The target was a LacI family transcriptional regulator from Burkholderiales. Its site consisted of helices and their adjoining loops, where hydrophobic side chains lay among charged and polar ones.

Target sequence: MSEMFNPPHPGETLREDVLPSLGLQVGEVADQLGVSRVTFSRVLNGRAGISPEMALRLEKWLGEERGGSAAAWLAQQAAYDLWQARKASKGRIARVKRLKTAVNGEGLALTM

Starting nanobody (VHH): QVQLVESGGGLVQAGGSLRLSCAASGFTFSFNIFWWYRQAPGKEREWVAAISSGGRRTWYADSVKGRFTISRDNAKNTVYLQMNSLKPEDTAVYYCNVLVYSEEELIEDYWGQGTQVTVSA

This is the structural model for those sequences.
């Protein structure tokens, strides 16, 4: 799959696409997820990422019919993090040398 | 300081229309999601409608779908609720609600004082 240009933080997806139709206040949602209001607010504001545990909480809370799997939330978080890392570390990554082996490449196998 | 002021309520006969306004100040209007809620006498407050920060997505409670329209005008810092085909059961105090956030602060809920809508049979 091609990398998305400037993918949104998953907190934006929650804030803009999930919360508005629920008719619940942020504190009520935090209670249903079993986390503090502060913890949930940080995710919504983009100051904290979706942890694996939060992803599992969201999966159970929304159910398959209303939301994505834990893996889908983590994939969105990873896409966001990768995009941000590319911008922030462009110069440092440019210094990484291309793989060179002590042999001419014969017998080298990559495990996938 | 965040302030929401609702207006446009009143008495109307069943089948009529009203347009509610929510004038907002004290925060960057274009970054926030807005909701309308209502509370009838003796009942719990219920959600009515929501609009995304850009105004492109809207959501409605089943009880008002097709009759009510939420909109926003970011240039005027105002959210609207157009209410058509009003029924006596729409009688309530209508509240505008916003969730305000910033990069440095906790997210806070803010509410207006409400505007009364009364629909007579």
């Amino acid at each position: 799959m091609s990398e998305m240009f400037n993918p949104p933080h998953p907190g934006e997806t929650l804030r803009e696409d999930v919360l508005p139709s629920l008719g619940l206040q942020v504190g009520e949602v935090a209670d249903q997820l079993g986390v503090s209001r502060v913890t949930f607010s940080r995710v919504l504001n983009g100051r904290a990422g979706i942890s694996p545990e939060m992803a599992l909480r969201l999966e159970k809370w929304l159910g398959e019919e209303r939301g994505g799997s834990a893996a889908a939330w983590l994939a969105q978080q990873a896409a966001y993090d990768l995009w941000q890392a590319r911008k922030a570390s462009k110069g440092r990554i440019a210094r990484v040398k291309r793989l060179k082996t002590a042999v001419n490449g014969e017998g080298l196998a990559l495990t996938m | 300081q965040v302030q929401l002021v609702e207006s446009g309520g009143g008495l109307v006969q069943a089948g009529g229309s009203l347009r509610l306004s929510c004038a907002a100040s004290g925060f960057t209007f274009s970054f926030n999601i807005f909701w309308w809620y209502r509370q009838a006498p003796g009942k719990e407050r219920e959600w009515v409608a929501a609009i995304s920060s850009g105004g492109r997505r809207t959501w409605y409670a089943d009880s008002v779908k097709g009759r009510f329209t939420i909109s926003r005008d970011n240039a005027k810092n105002t959210v609207y609720l157009q209410m058509n085909s009003l029924k006596p059961e729409d009688t309530a105090v209508y509240y505008c609600n916003v969730l305000v956030y910033s990069e440095e602060e906790l997210i806070e809920d803010y509410w207006g004082q409400g505007t009364q809508v009364t629909v007579s049979a």

Residues are numbered sequentially along each chain, not by an antibody scheme. All structures and changes in binding were computed, and none was measured at the bench.

At the start, the binder's CDR1 and CDR2 gathered around target Pro20 and reached the nearby Glu16 and Asp17. CDR3 covered target Val26 and the helical stretch from Arg37 to Asn45.

Trial 1 put alanine in place of Leu106 in the binder's CDR3, and computed binding went down. The leucine had rested against target Val38, a hydrophobic contact that a methyl group was probably too short to keep. The variant could not be placed reliably on the target, so its own contacts were unknown.

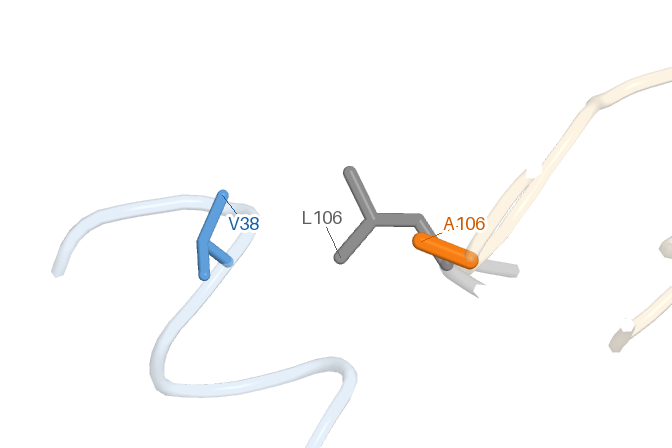
Alanine in place of binder Leu106 near target Val38, laid onto the earlier pose, with the old side chain gray, the new one orange and the target blue. Throughout, dashed lines are the polar contacts of just the one model drawn; only those that persist from model to model count as bonds in the text.

With proline in place of Glu103 in CDR3, trial 2 lowered computed binding. The glutamate had only grazed target Asn45 and Arg47, so its contacts explained little, and the variant's position was uncertain. Proline may have restricted the loop's backbone unfavorably.

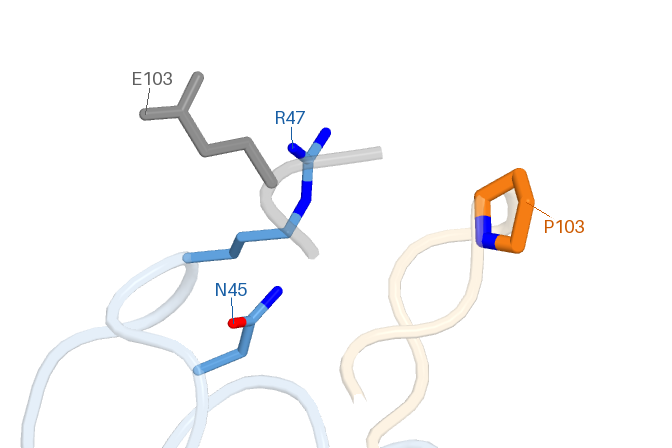
Proline in place of binder Glu103, overlaid on the earlier pose beside target Asn45 and Arg47.

Trial 3 tried lysine in place of Leu99 in CDR3. Computed binding fell, and no dependable pose emerged. The leucine had lain against target Val26, and a charged amine was probably a poor fit for that nonpolar neighbor.

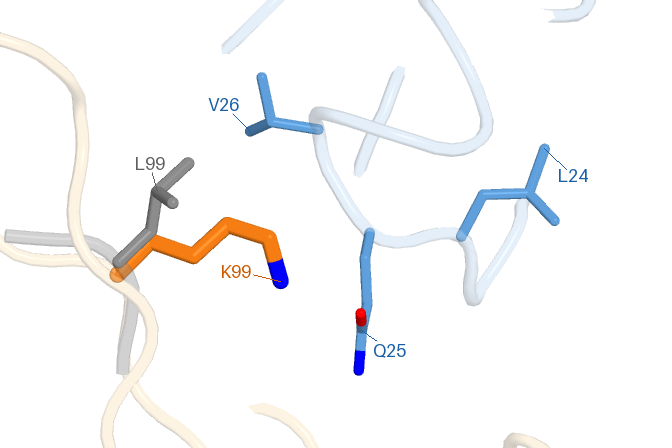
Lysine in place of binder Leu99, with target Leu24, Gln25 and Val26.

Glutamine in place of Asn97, at the base of CDR3, sent computed binding down in trial 4. The asparagine had made no consistent contact with the target, and the variant's placement was unclear, so contacts did not explain the cost of a longer amide.

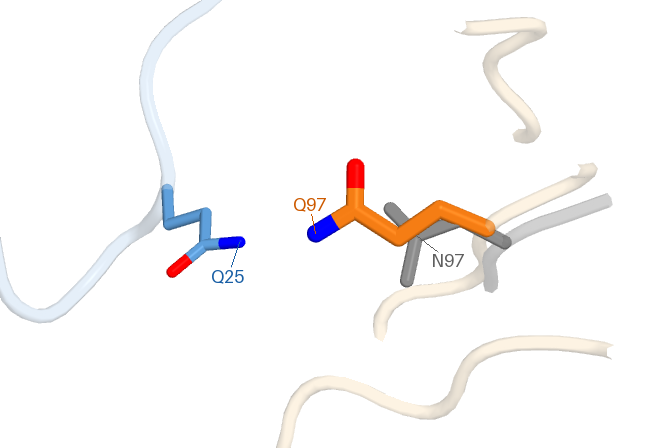
Glutamine in place of binder Asn97, near target Gln25.

In trial 5, tyrosine went in place of binder Leu106, and computed binding dropped. The complex was too uncertain to interpret, but a rigid ring with a hydroxyl may have suited target Val38 less well than the aliphatic leucine had.

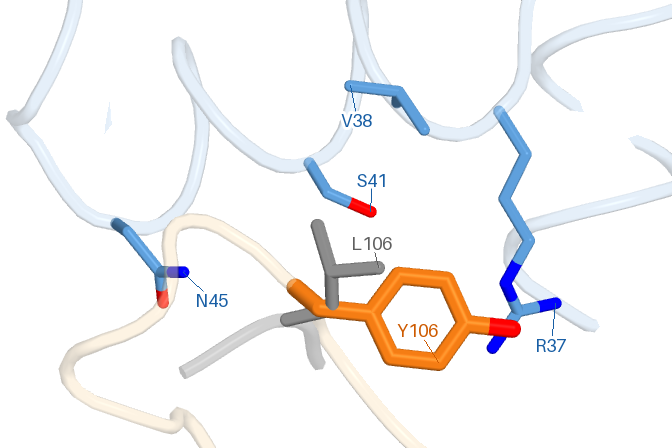
Tyrosine in place of binder Leu106, with target Arg37, Val38, Ser41 and Asn45.

Trial 6, glutamine in place of Ile107 in CDR3, reduced computed binding. The isoleucine had sat against target Ser41 and Leu44, with its backbone hydrogen-bonded to Arg37. The variant had no trustworthy pose, though a polar amide was plausibly a poorer partner for the target's leucine.

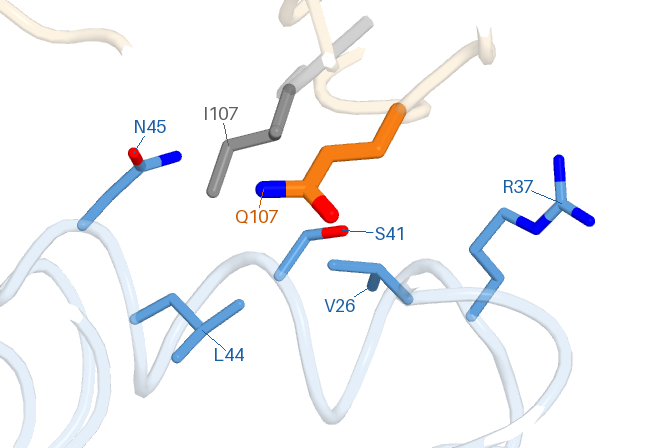
Glutamine in place of binder Ile107, among target Val26, Arg37, Ser41, Leu44 and Asn45.

Trial 7 put methionine in place of Trp35 in CDR1, and computed binding declined, leaving the binder's position unresolved. The tryptophan had both pressed against target Pro20 and hydrogen-bonded to its backbone. Methionine has neither a flat ring nor a side-chain donor, which likely accounted for the loss.

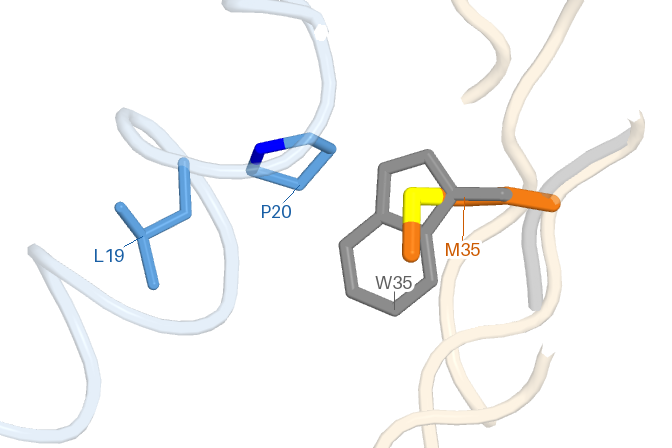
Methionine in place of binder Trp35, laid onto the earlier pose by target Leu19 and Pro20.

With histidine in place of Trp59 in CDR2, computed binding went down in trial 8. The indole had covered target Pro20 and Ser21. The new contacts could not be established, but a smaller, more polar ring probably covered that loop less well.

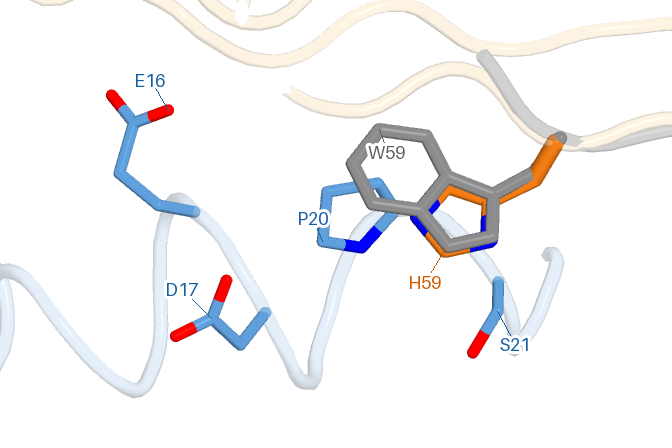
Histidine in place of binder Trp59, with target Glu16, Asp17, Pro20 and Ser21.

Trial 9 put lysine in place of Arg57 in CDR2, and computed binding was essentially unchanged. Lysine kept the salt bridge to target Asp17, suggesting that either positive side chain could serve. The backbone of binder Glu105 also gained a hydrogen bond to target Asn45. The mutation was not carried forward.

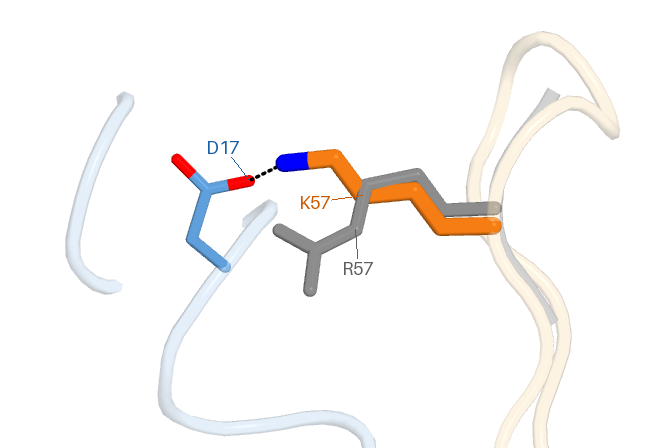
Lysine in place of binder Arg57, beside target Asp17.

Threonine in place of binder Ile107 lowered computed binding in trial 10 and gave no settled pose. Threonine branches as isoleucine does but is shorter and more polar, so it presumably offered less surface to target Ser41 and Leu44.

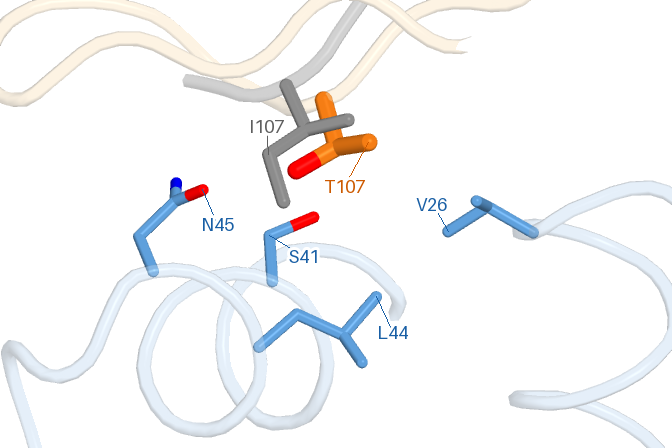
Threonine in place of binder Ile107, with target Val26, Ser41, Leu44 and Asn45.

Trial 11 combined valine in place of Trp59 with methionine in place of Leu106 in the binder. Computed binding fell, and the complex was poorly defined. Either the loss of the ring over target Pro20 and Ser21 or a more flexible side chain at target Val38 could have been responsible.

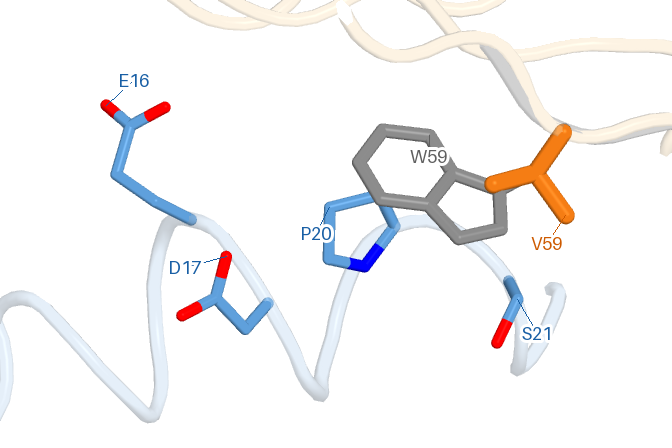
Valine in place of binder Trp59, overlaid on the earlier pose with target Glu16, Asp17, Pro20 and Ser21.

In trial 12, CDR3 received serine in place of Asn97 and alanine in place of Leu106, and computed binding went down. There was no reliable pose to inspect. The alanine, which removed the leucine touching target Val38, had already been unfavorable alone, and serine did not rescue it.

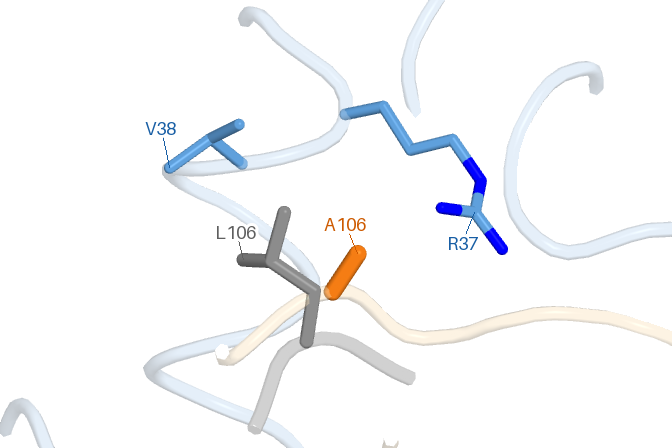
Alanine in place of binder Leu106, laid onto the earlier pose near target Arg37 and Val38.

Trial 13 tested histidine in place of binder Ile107, and computed binding decreased. Where the variant sat was unclear, but the polar imidazole may have replaced isoleucine's packing against target Ser41 and Leu44 poorly. The starting sequence was still the best design so far.

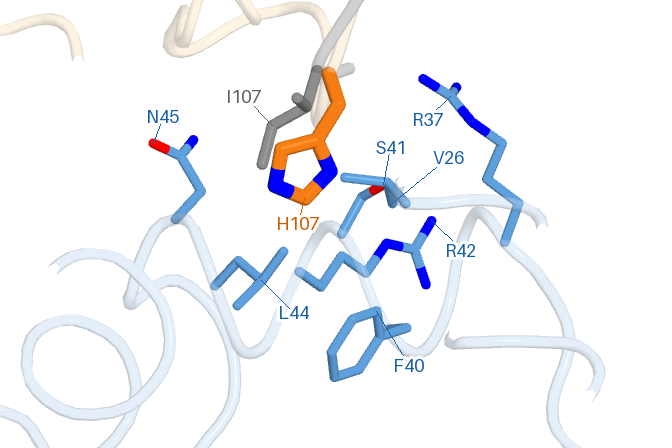
Histidine in place of binder Ile107, overlaid on the earlier pose among target residues including Val26, Arg37, Ser41 and Leu44.

Trial 14 put tryptophan in place of binder Leu99, and computed binding went up. Where leucine had touched only target Val26, the indole also reached Leu19, Gln25 and Leu44, apparently filling out a largely hydrophobic patch. Binder Asn97 gained a hydrogen bond to target Gln25, and the backbone of binder Ile107 gained one to target Ser41, while binder Ile33 lost contact with target Glu16. This became the best design so far.

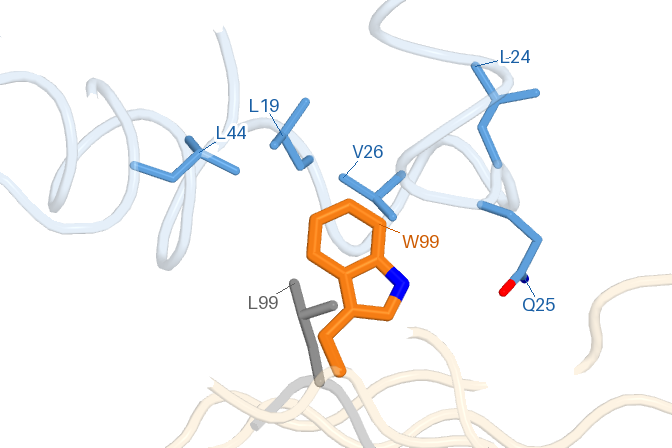
Tryptophan in place of binder Leu99, with target Leu19, Leu24, Gln25, Val26 and Leu44.

On that background, trial 15 put alanine in place of binder Leu106. Computed binding dropped, so the leucine stayed. Alanine gave up target Val38 and merely brushed Ser41. Binder Asn97 and Asp109 lost their hold on target Gln25, and binder Tyr101 lost its hydrogen bond to target Arg15. New contacts from binder Ser52 to target Glu16 and from binder Trp99 to target Val29 evidently did not compensate.

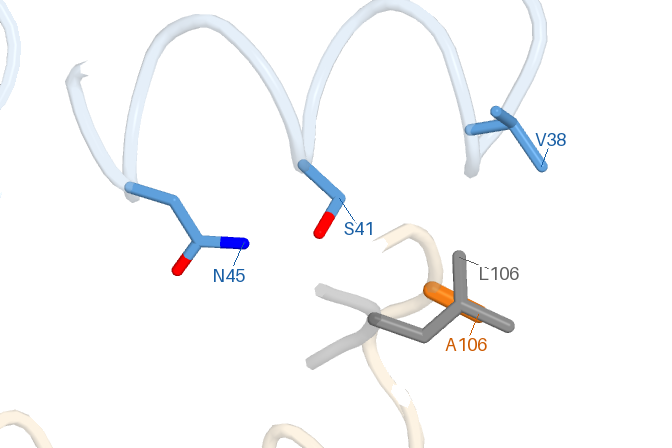
Alanine in place of binder Leu106, with target Val38, Ser41 and Asn45.

Valine in place of Ile33 in CDR1 raised computed binding in trial 16. The shorter side chain kept target Pro20 but no longer reached Arg15, which also lost its hydrogen bond from binder Tyr101. These losses did not explain the gain, although valine may simply have fitted more comfortably beside the proline. Val33 joined Trp99 in the best design so far.

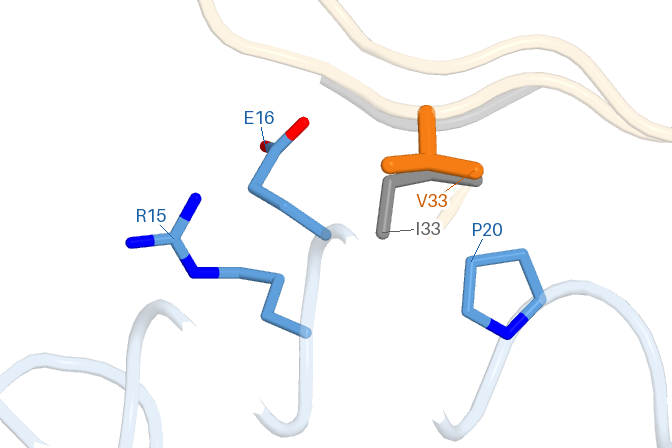
Valine in place of binder Ile33, with target Arg15, Glu16 and Pro20.

Trial 17 paired alanine in place of Leu106 with tyrosine in place of Ile107 in CDR3, and computed binding rose. Alanine retained contact with target Arg37 but let go of Val38. Tyrosine kept the packing against target Val26, Ser41 and Leu44 and the backbone hydrogen bond to Ser41. It lost the backbone bond to target Arg37, but reached Arg15 and hydrogen-bonded to Asn45. Binder Tyr101 and Glu105 also came against target Ser41 and Arg42, respectively.

A ring with a polar tip plausibly suited this mixed surface. Alanine alone had been unfavorable in earlier designs, but the tyrosine was never tested by itself, so the gain belonged to the pair. Both mutations were carried forward.

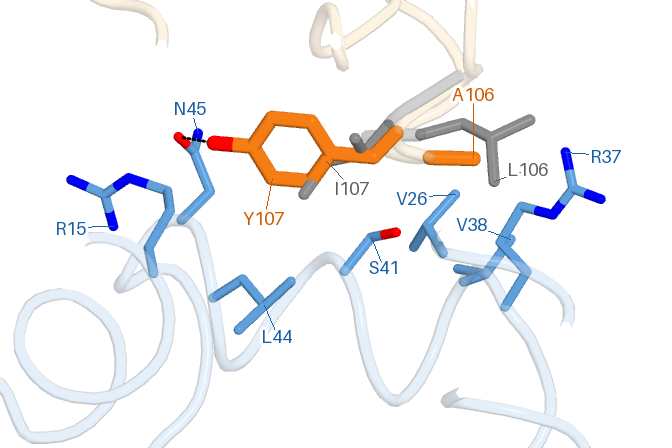
Tyrosine in place of binder Ile107 and alanine in place of Leu106, with target Arg15, Val26, Arg37, Val38, Ser41, Leu44 and Asn45.

Trial 18 put leucine in place of Val33 and glutamate in place of Arg57 in the binder. Computed binding went down, and neither mutation was kept. Leucine touched target Arg15 as well as Pro20, while glutamate replaced the salt bridge to target Asp17 with a close approach of negative charges. Binder Tyr107 lost its hydrogen bond to target Asn45, though binder Ala106 reached target Val38 and binder Asp109 bonded to the backbone of target Val26. Repulsion was a likely cause, but it could not be separated from the added bulk at position 33.

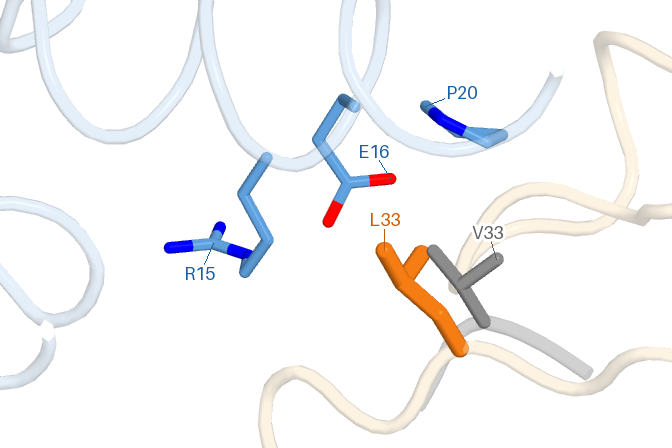
Leucine in place of binder Val33, with target Arg15, Glu16 and Pro20.

The best design overall came from trial 17. It carried Val33, Trp99, Ala106 and Tyr107, its interface was confidently predicted, and its computed binding was far above that of the start.

Final sequence: QVQLVESGGGLVQAGGSLRLSCAASGFTFSFNVFWWYRQAPGKEREWVAAISSGGRRTWYADSVKGRFTISRDNAKNTVYLQMNSLKPEDTAVYYCNVWVYSEEEAYEDYWGQGTQVTVSA

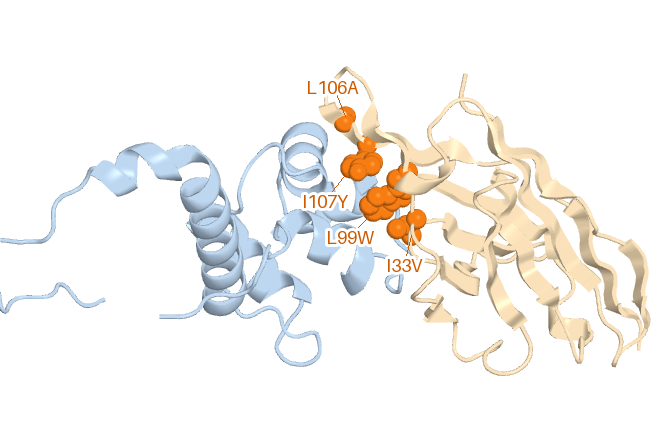
The whole final complex, with the target pale blue, the binder pale orange and the side chains that differ from the start as orange spheres.

Taken together, the predictions favored a binder that enclosed the target's Pro20 loop with broad aromatic side chains, Trp35 and Trp59, beside a compact Val33. At the acidic edge, binder Ser53 hydrogen-bonded to target Glu16, and either arginine or lysine at binder position 57 paired with target Asp17. In CDR3, they favored a large hydrophobic ring at position 99, spanning target Leu19, Val26 and Leu44, and Tyr107 together with Ala106 along the helix bearing target Ser41 and Asn45. Around these, the final model had binder Tyr37 and Asn97 hydrogen-bonding to target Gln25, and binder Glu105 and Glu108 forming salt bridges with target Arg42 and Arg37.

The predictions argued against smaller replacements for binder Trp35 and Trp59, lysine at 99, glutamine at 97, proline at 103, and glutamine, threonine or histidine at 107. They also disfavored replacing binder Leu106 while Ile107 remained and, less certainly, setting a negative charge opposite target Asp17.